# Interface edits in a minibinder against a DRTGG domain-containing protein

The target is a DRTGG domain-containing protein from Clostridia.

Target sequence: MKVSQIAQILRAEVRCGEENLDLDISYAVASDMMSDVLVCNDADRLLITGLCTVHTVLTAQILDLRAVVFVRSKRPTPEMIEVAQQNGIAILCTDMSMYNACGELYKHGMKGRARPDGTD

Starting binder: HMSLRTLFDVLLSFAPGDPEAEEFVRRAFREEVARAGGSESPASIERVKKAVVRRLRDFLLRRRRQQ

The two are predicted to dock like this:
């Protein structure tokens, strides 16, 4: 699923990283706990989170994520946008809750992965 | 371009309120920086990043399997 399709499905505003709109995303992880994101170390994954901080964008950079969705009308600061732009990270913002954003993407074929420890 | 200090701070953030994971990050980071000769070149920082992320992921996965 392309980042542009994700933005359409979520009715999301693209805040930066427009050069990544044609990238294909294979899996999504939704969490406000960055350790959960870390253990799902798959390429081509989307992060869905309500934790709208500079730290979240730095985490995405360290984990080589190419796209982040901020839920619940969270608005990234100019500093967050600058860090994301410098590192080729698409930032999408939606008014949807995390549950609804996950539900919409799942119904359109975006999968999560089973956690490597077998708890899903 | 991320510095070693910023990289370390972000790596610690994966373990809030978790002294065992914090100590793991401190040790792994020190070891991988030493393997890179203390270099702050982009290639060395990328190497340290990838190595510590992999080690921390494996550590956390092992603990979760014990639960």
């Amino acid at each position: 699923m392309k980042v542009s399709q994700i933005a359409q499905i979520l009715r999301a505003e693209v805040r930066c990283g427009e050069e990544n709109l044609d990238l294909d995303i294979s899996y999504a992880v939704a969490s406000d706990m960055m350790s959960d994101v870390l253990v799902c170390n798959d390429a081509d994954r989307l992060l869905i989170t309500g934790l709208c901080t500079v730290h979240t964008v730095l985490t995405a950079q360290i984990l080589d994520l190419r796209a982040v969705v901020f839920v619940r009308s969270k608005r990234p600061t100019p500093e967050m946008i600058e860090v994301a732009q410098q590192n080729g990270i698409a930032i999408l913002c939606t008014d949807m809750s995390m549950y609804n954003a996950c539900g919409e993407l799942y119904k359109h074929g975006m999968k999560g992965r089973a956690r490597p420890d077998g708890t899903d | 371009h991320m510095s070693l200090r910023t990289l370390f701070d972000v790596l610690l953030s994966f373990a809030p309120g978790d002294p065992e994971a914090e100590e793991f990050v401190r040790r792994a980071f020190r070891e991988e920086v030493a393997r890179a000769g203390g270099s702050e070149s982009p290639a060395s920082i990328e190497r340290v990043k990838k190595a510590v992320v992999r080690r921390l992921r494996d550590f956390l996965l092992r603990r979760r399997r014990q639960q």

None of these binders has been made or assayed, and all structures and outcomes are computed predictions.

## The surface around target Ile62 and His55

The first mutant has glutamine in place of binder Glu46, which lies on helix 3 near the like charge of target Asp64. It scores level with the starting design, which remains the baseline. Gln46 hardly reaches Asp64, suggesting that the repulsion costs little.

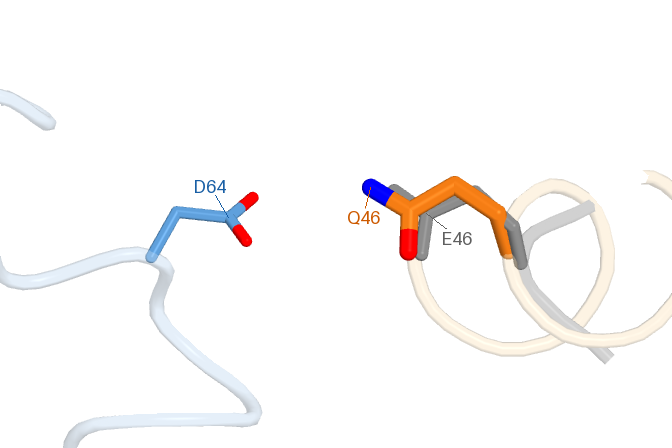
Glutamine in place of Glu46 near target Asp64, with the old side chain gray, the new one orange and the target blue. Only one of the repeated predictions is pictured each time, with dashes for its possible hydrogen bonds; the text counts only contacts that most of the models share.

Next come asparagine in place of Phe14 and tyrosine in place of Lys49. Phe14, on helix 1, rests against target Met34, Leu38, Thr59 and Leu63, while Lys49 touches target Ile62 and forms a salt bridge with Asp64. The calculation strongly disfavors the pair. The binder shifts: Asn14 keeps target Met34 and hydrogen-bonds to Ser35, and Tyr49 meets target His55, Leu58 and Thr59. Lost hydrophobic packing and the lost salt bridge may both contribute.

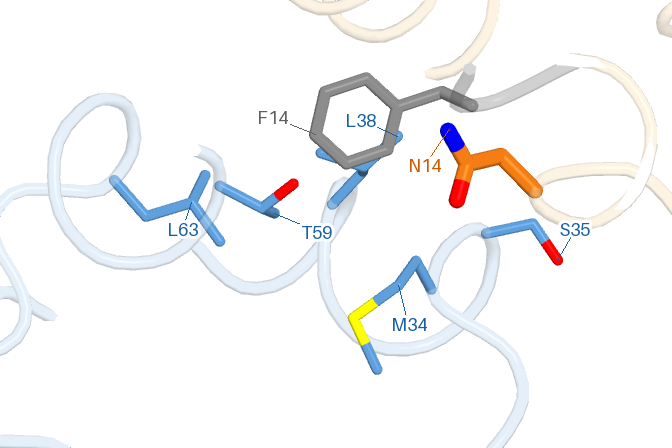
Asparagine in place of Phe14, with target Met34, Ser35, Leu38, Thr59 and Leu63.

Tyrosine in place of Leu7, a helix 1 contact of target Ile62, is predicted to be severely damaging. Tyr7 retains Ile62 and hydrogen-bonds to target Gln61, but binder Met2 loses its own contact with Ile62. The ring may crowd this cluster.

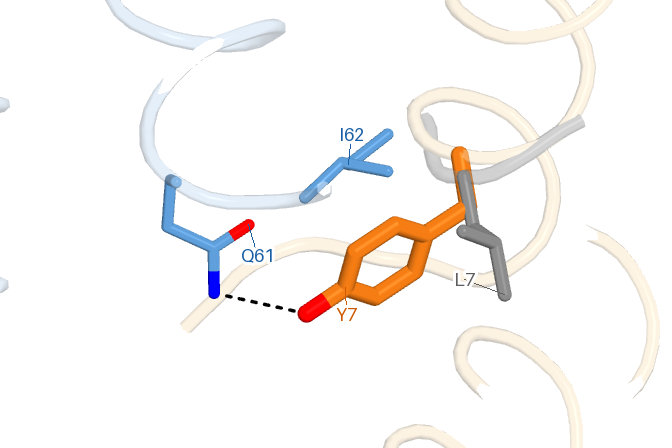
Tyrosine in place of Leu7, beside target Gln61 and Ile62.

Asparagine in place of Ser13 alters a residue that touches and hydrogen-bonds to target His55. The edit is predicted to be tolerated, without gain, and is not kept. Asn13 preserves the contact but not the bond, which therefore seems dispensable.

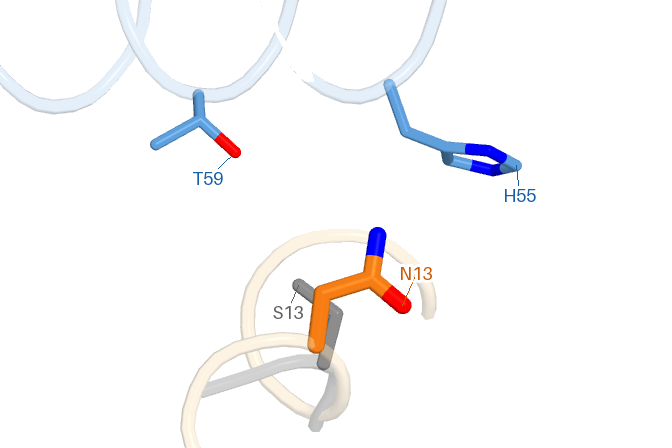
Asparagine in place of Ser13, near target His55 and Thr59.

## The patch around target Leu38 and Val39

Binder Arg57 extends from helix 3 across target Leu38, Val39 and Asn41. With glutamate in its place, the mutant scores below the baseline. Glu57 still meets both hydrophobic residues but misses Asn41, so shorter reach or reversed charge could be responsible.

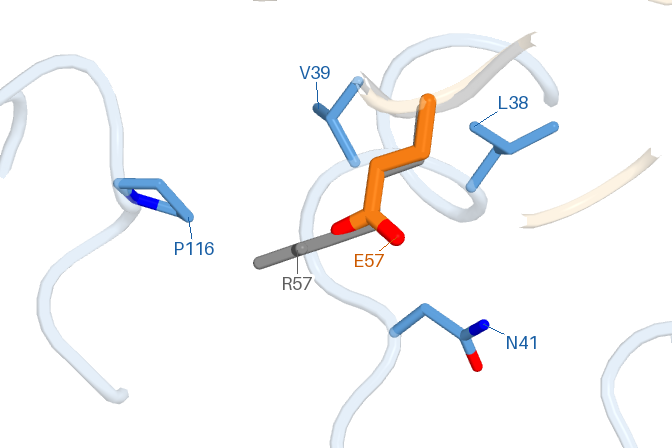
Glutamate in place of Arg57, with target Leu38, Val39, Asn41 and Pro116.

Serine in place of Leu56, which leans on target Leu38, is heavily disfavored by the calculation. Ser56 only grazes that leucine, and a small polar group probably leaves its hydrophobic surface poorly covered.

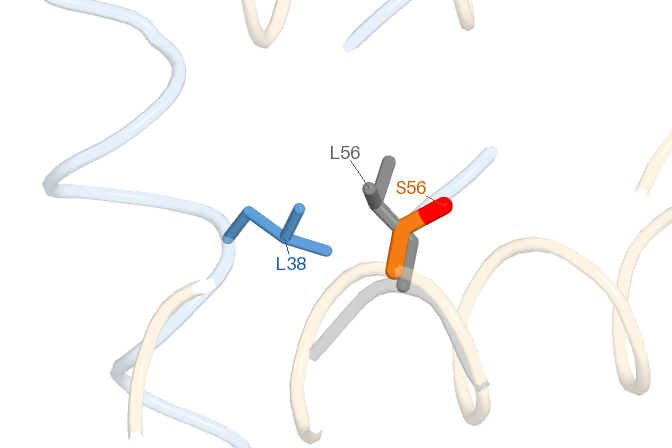
Serine in place of Leu56, opposite target Leu38.

Another mutant combines methionine in place of Phe14 with arginine in place of Lys49, altering the ring on target Met34, Leu38, Thr59 and Leu63 and the lysine at target Ile62 and Asp64. It is predicted to be advantageous, and both edits enter the baseline. Met14 keeps the ring's partners and adds target Ile62 and a backbone-to-backbone hydrogen bond with target Ser35. Arg49 retains lysine's contacts and bonds to the Ile62 backbone. Elsewhere, binder Leu60 gains target Val39, and binder Ser13 loses its hold on target His55. Flexible methionine may fit the patch more closely, although this mutant cannot separate the edits.

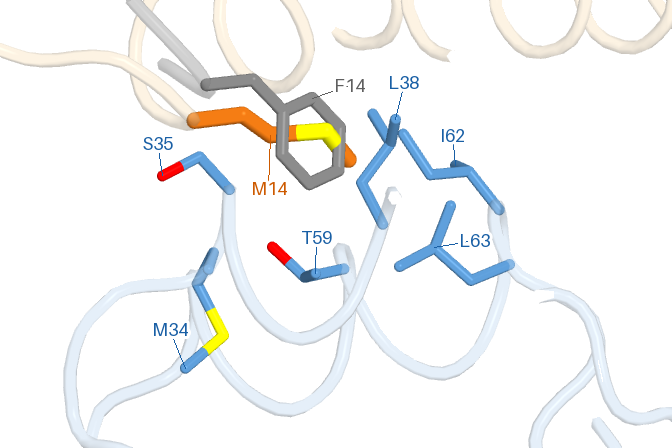
Methionine in place of Phe14, among target Met34, Ser35, Leu38, Thr59, Ile62 and Leu63.

Isoleucine in place of Leu61, which contacts target Val39 and Pro116, is expected to leave affinity about the same, and the baseline stands. Ile61 has the same partners, so the branching of the side chain seems unimportant here.

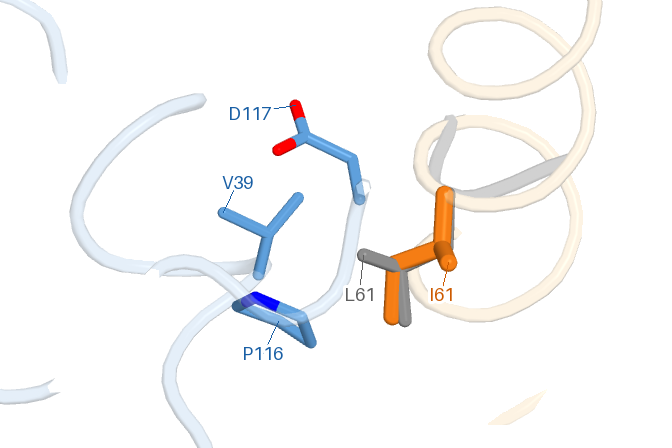
Isoleucine in place of Leu61, with target Val39, Pro116 and Asp117.

Asparagine in place of Leu7 and arginine in place of Leu60 change the leucines facing target Ile62 and Val39, respectively. This mutant scores far below the baseline. Asn7 still meets Ile62, Arg60 merely brushes target Ser35 and Leu38, and binder Arg64 loses its salt bridge to target Asp36. Both edits bring polar groups to hydrophobic surface, a plausible source of the penalty.

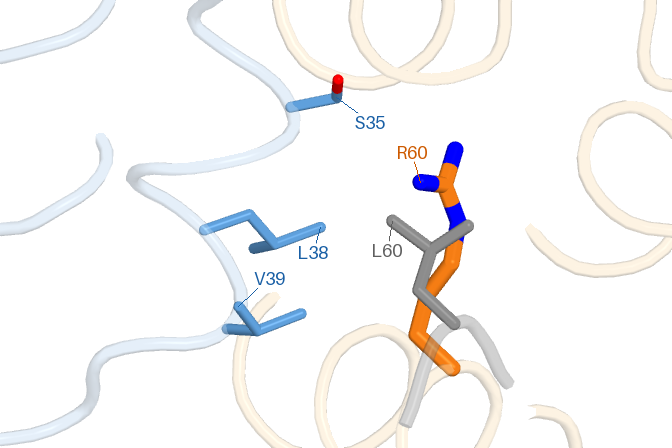
Arginine in place of Leu60, near target Ser35, Leu38 and Val39.

Alanine in place of Leu7 and valine in place of Leu56 shorten side chains that touch target Ile62 and Leu38, respectively. Together they are expected to reduce affinity. Each now scarcely reaches its partner, and binder Met14 and Val53 lose target Leu63. Hydrophobic character apparently needs sufficient length, though neither edit is isolated.

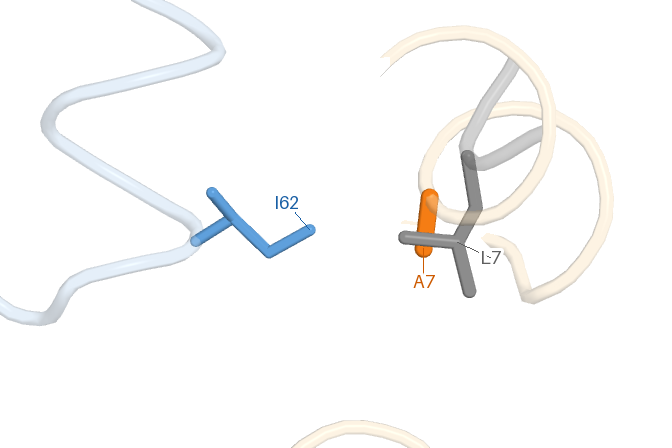
Alanine in place of Leu7, opposite target Ile62.

With tryptophan in place of Leu56, again facing target Leu38, the design is disfavored by the calculation. Trp56 maintains that contact, so the contacts offer no explanation; the bulky ring may be hard to accommodate.

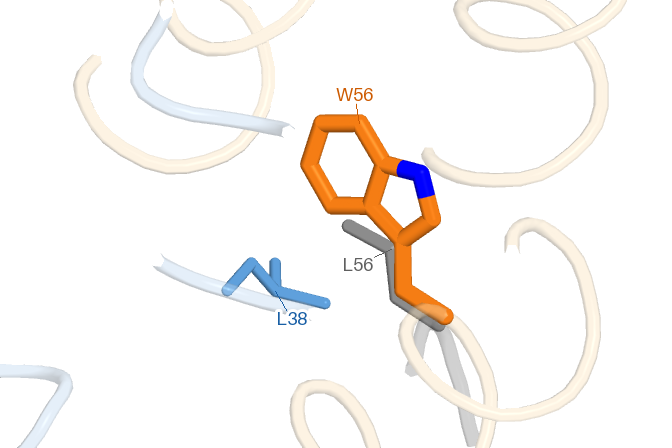
Tryptophan in place of Leu56, beside target Leu38.

Phenylalanine in place of Leu60, a neighbor of target Val39, scores on a par with the baseline and is not retained. The ring settles on target Ser35 and Leu38 while binder Met14 loses Leu38, perhaps an even exchange.

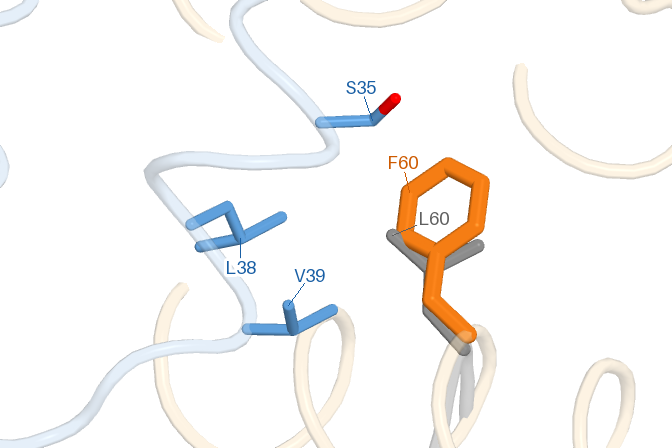
Phenylalanine in place of Leu60, with target Ser35, Leu38 and Val39.

Aspartate in place of Leu61, the residue against target Val39 and Pro116, is predicted to be damaging. Asp61 trades both contacts for a salt bridge with target Arg115, which apparently does not repay the lost packing.

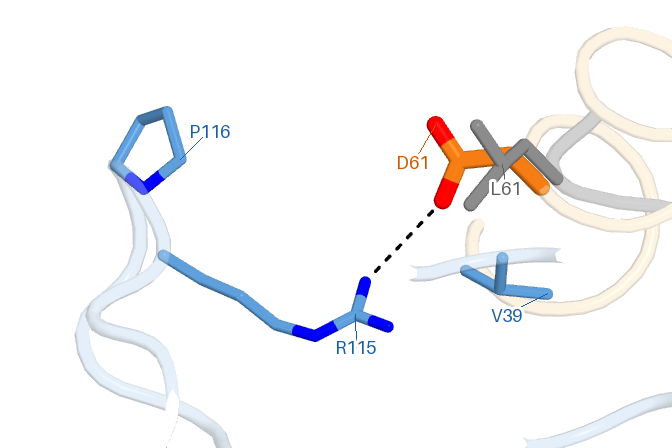
Aspartate in place of Leu61, with target Val39, Arg115 and Pro116.

## Helix 1 and the rim of the interface

Glycine in place of Ser13 removes a side chain that now only skims target His55. The calculation favors this mutant, which becomes the baseline. Gly13 itself makes little contact, but the backbone of binder Val10 gains a hydrogen bond to His55. Removing the side chain may let the histidine approach the helix.

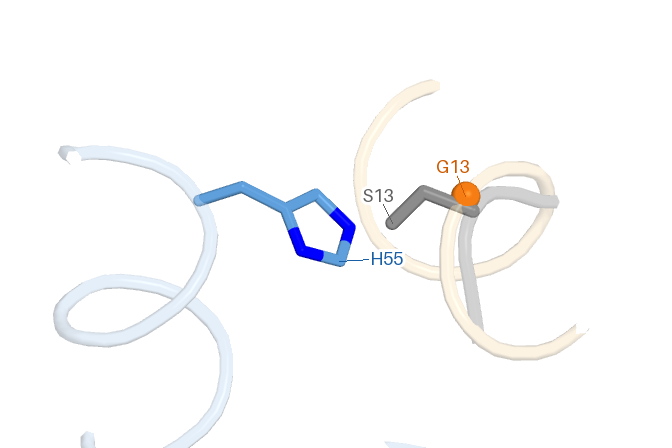
Glycine in place of Ser13, beside target His55.

Valine in place of Arg62, a helix 3 residue with no lasting target contact, is predicted to be neutral and is not adopted. Val62 finds no steady partner either, consistent with a position outside the interface.

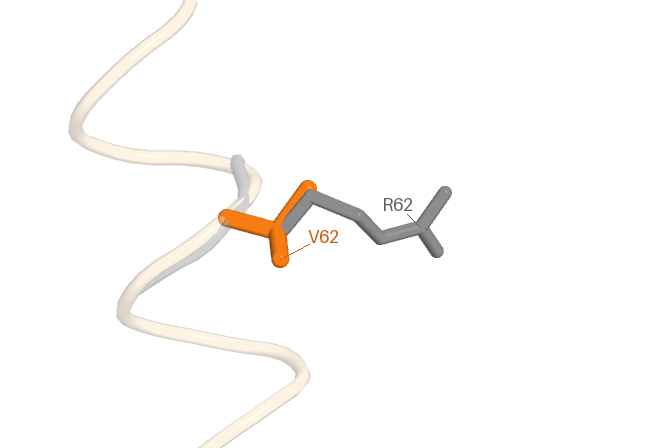
Valine in place of Arg62, with no target residue near enough to draw.

Phenylalanine in place of Met14 is then paired with aspartate in place of Glu32. Met14 spans the target patch between Met34 and Leu63, whereas Glu32, on helix 2, has no stable target partner. Affinity is expected to fall sharply. Phe14 covers the same residues but lacks the backbone bond to target Ser35, and binder Leu7 loses target Ile62. This suggests a preference for methionine, although Asp32, still away from the target, could weaken its own helix.

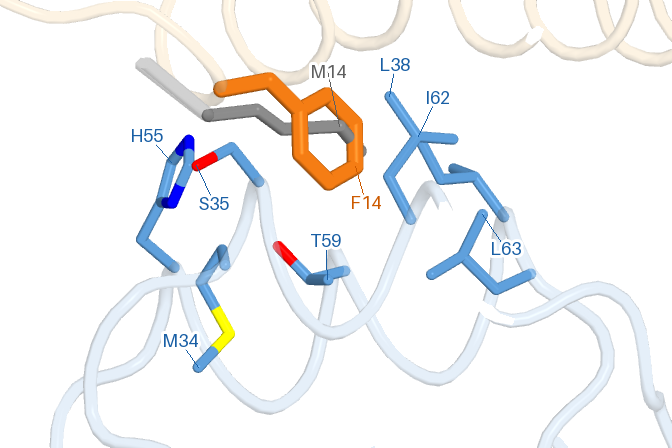
Phenylalanine in place of Met14, among target Met34, Ser35, Leu38, His55, Thr59, Ile62 and Leu63.

The next mutant carries phenylalanine in place of Val10 and valine in place of Arg64. Val10 contacts target His55, Leu58 and Ile62, and Arg64 pairs with target Asp36 while touching Val39. The combination is strongly disfavored by the calculation. No reliable binding arrangement emerges, so crowding by the ring and loss of the salt bridge remain conjectures.

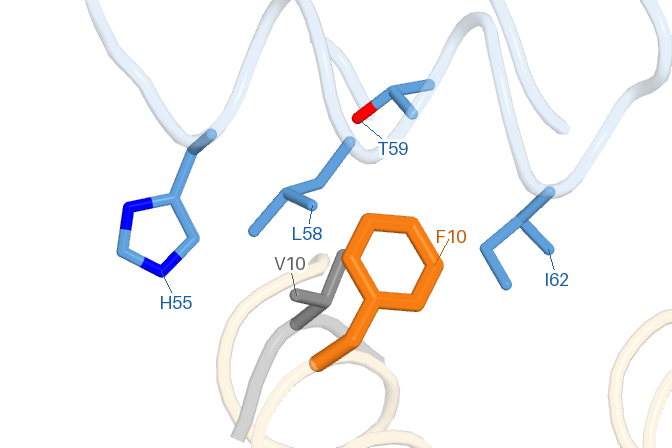
Phenylalanine in place of Val10, with target His55, Leu58, Thr59 and Ile62.

Lysine in place of Arg49 reverses an earlier edit, at a residue bonded to target Asp64 and the Ile62 backbone. The mutant scores about even with the baseline, so arginine stays. Lys49 keeps the salt bridge and packing without the backbone bond, which suggests that Met14 supplies most of the earlier joint gain.

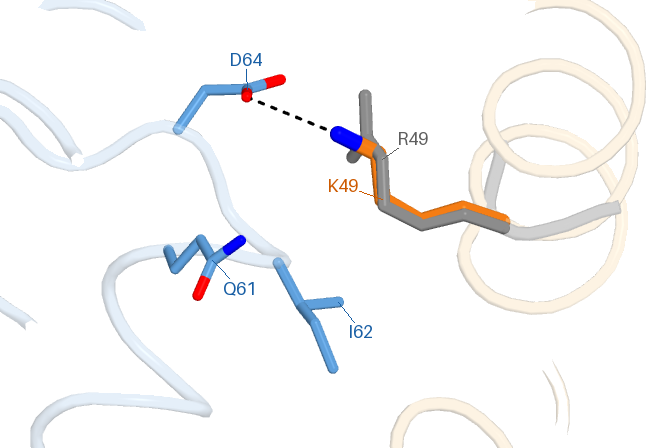
Lysine in place of Arg49, near target Gln61, Ile62 and Asp64.

Leucine in place of Met2 accompanies phenylalanine in place of Val10. Met2, in a loop, lies on target Leu58, Gln61 and Ile62, and Val10 on target His55, Leu58 and Ile62. The pair is predicted to be highly damaging. Leu2 keeps only a glancing contact with Gln61. Phe10 adds target Thr59, but binder Met14 loses both Thr59 and target Leu63. The ring may displace Met14, though the loss at position 2 could matter as well.

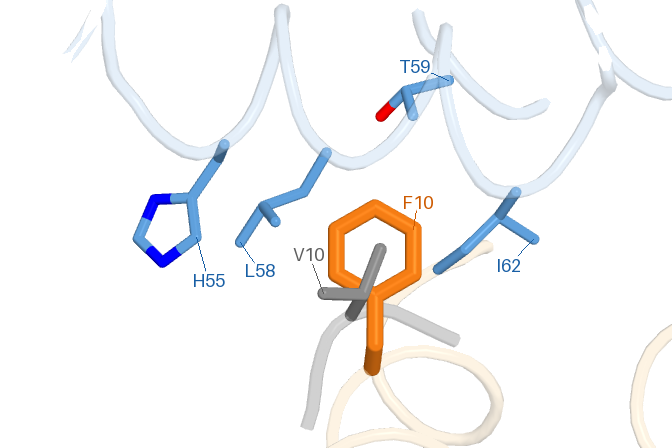
Phenylalanine in place of Val10, among target His55, Leu58, Thr59 and Ile62.

## The interface as a whole

The best design carries Gly13, Met14 and Arg49. It scores far above the start, and its interface is predicted with confidence.

Final binder: HMSLRTLFDVLLGMAPGDPEAEEFVRRAFREEVARAGGSESPASIERVRKAVVRRLRDFLLRRRRQQ

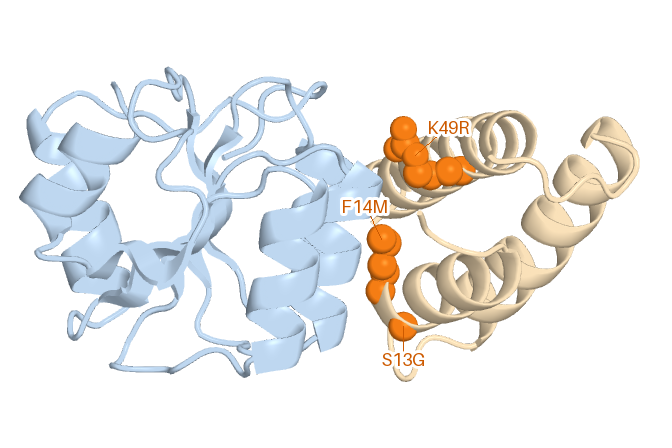
The final complex, with the target pale blue, the binder pale orange and the edited positions as orange spheres.

The predictions favor a binder whose first and third helices cover the target's hydrophobic surface around Leu38, Val39, Leu58 and Ile62 with medium-sized nonpolar side chains. On the binder, this means methionine at 14, leucine at 7 and 56, leucine or phenylalanine at 60, and leucine or isoleucine at 61. Met2 and Val10 also appear worth keeping, although the evidence for them, as for Met14, comes from paired edits.

At the rim, the calculation prefers glycine at 13 beside target His55 and arginine over glutamate at 57, and it accepts arginine or lysine at 49 opposite target Asp64. Binder Arg64 pairs with target Asp36, but its separate contribution is untested. The disfavored mutants mostly shorten hydrophobic contacts, make them polar, or put aromatic bulk at 7, 10 or 56. A new hydrogen bond or salt bridge is not predicted to compensate when it comes at the expense of that packing.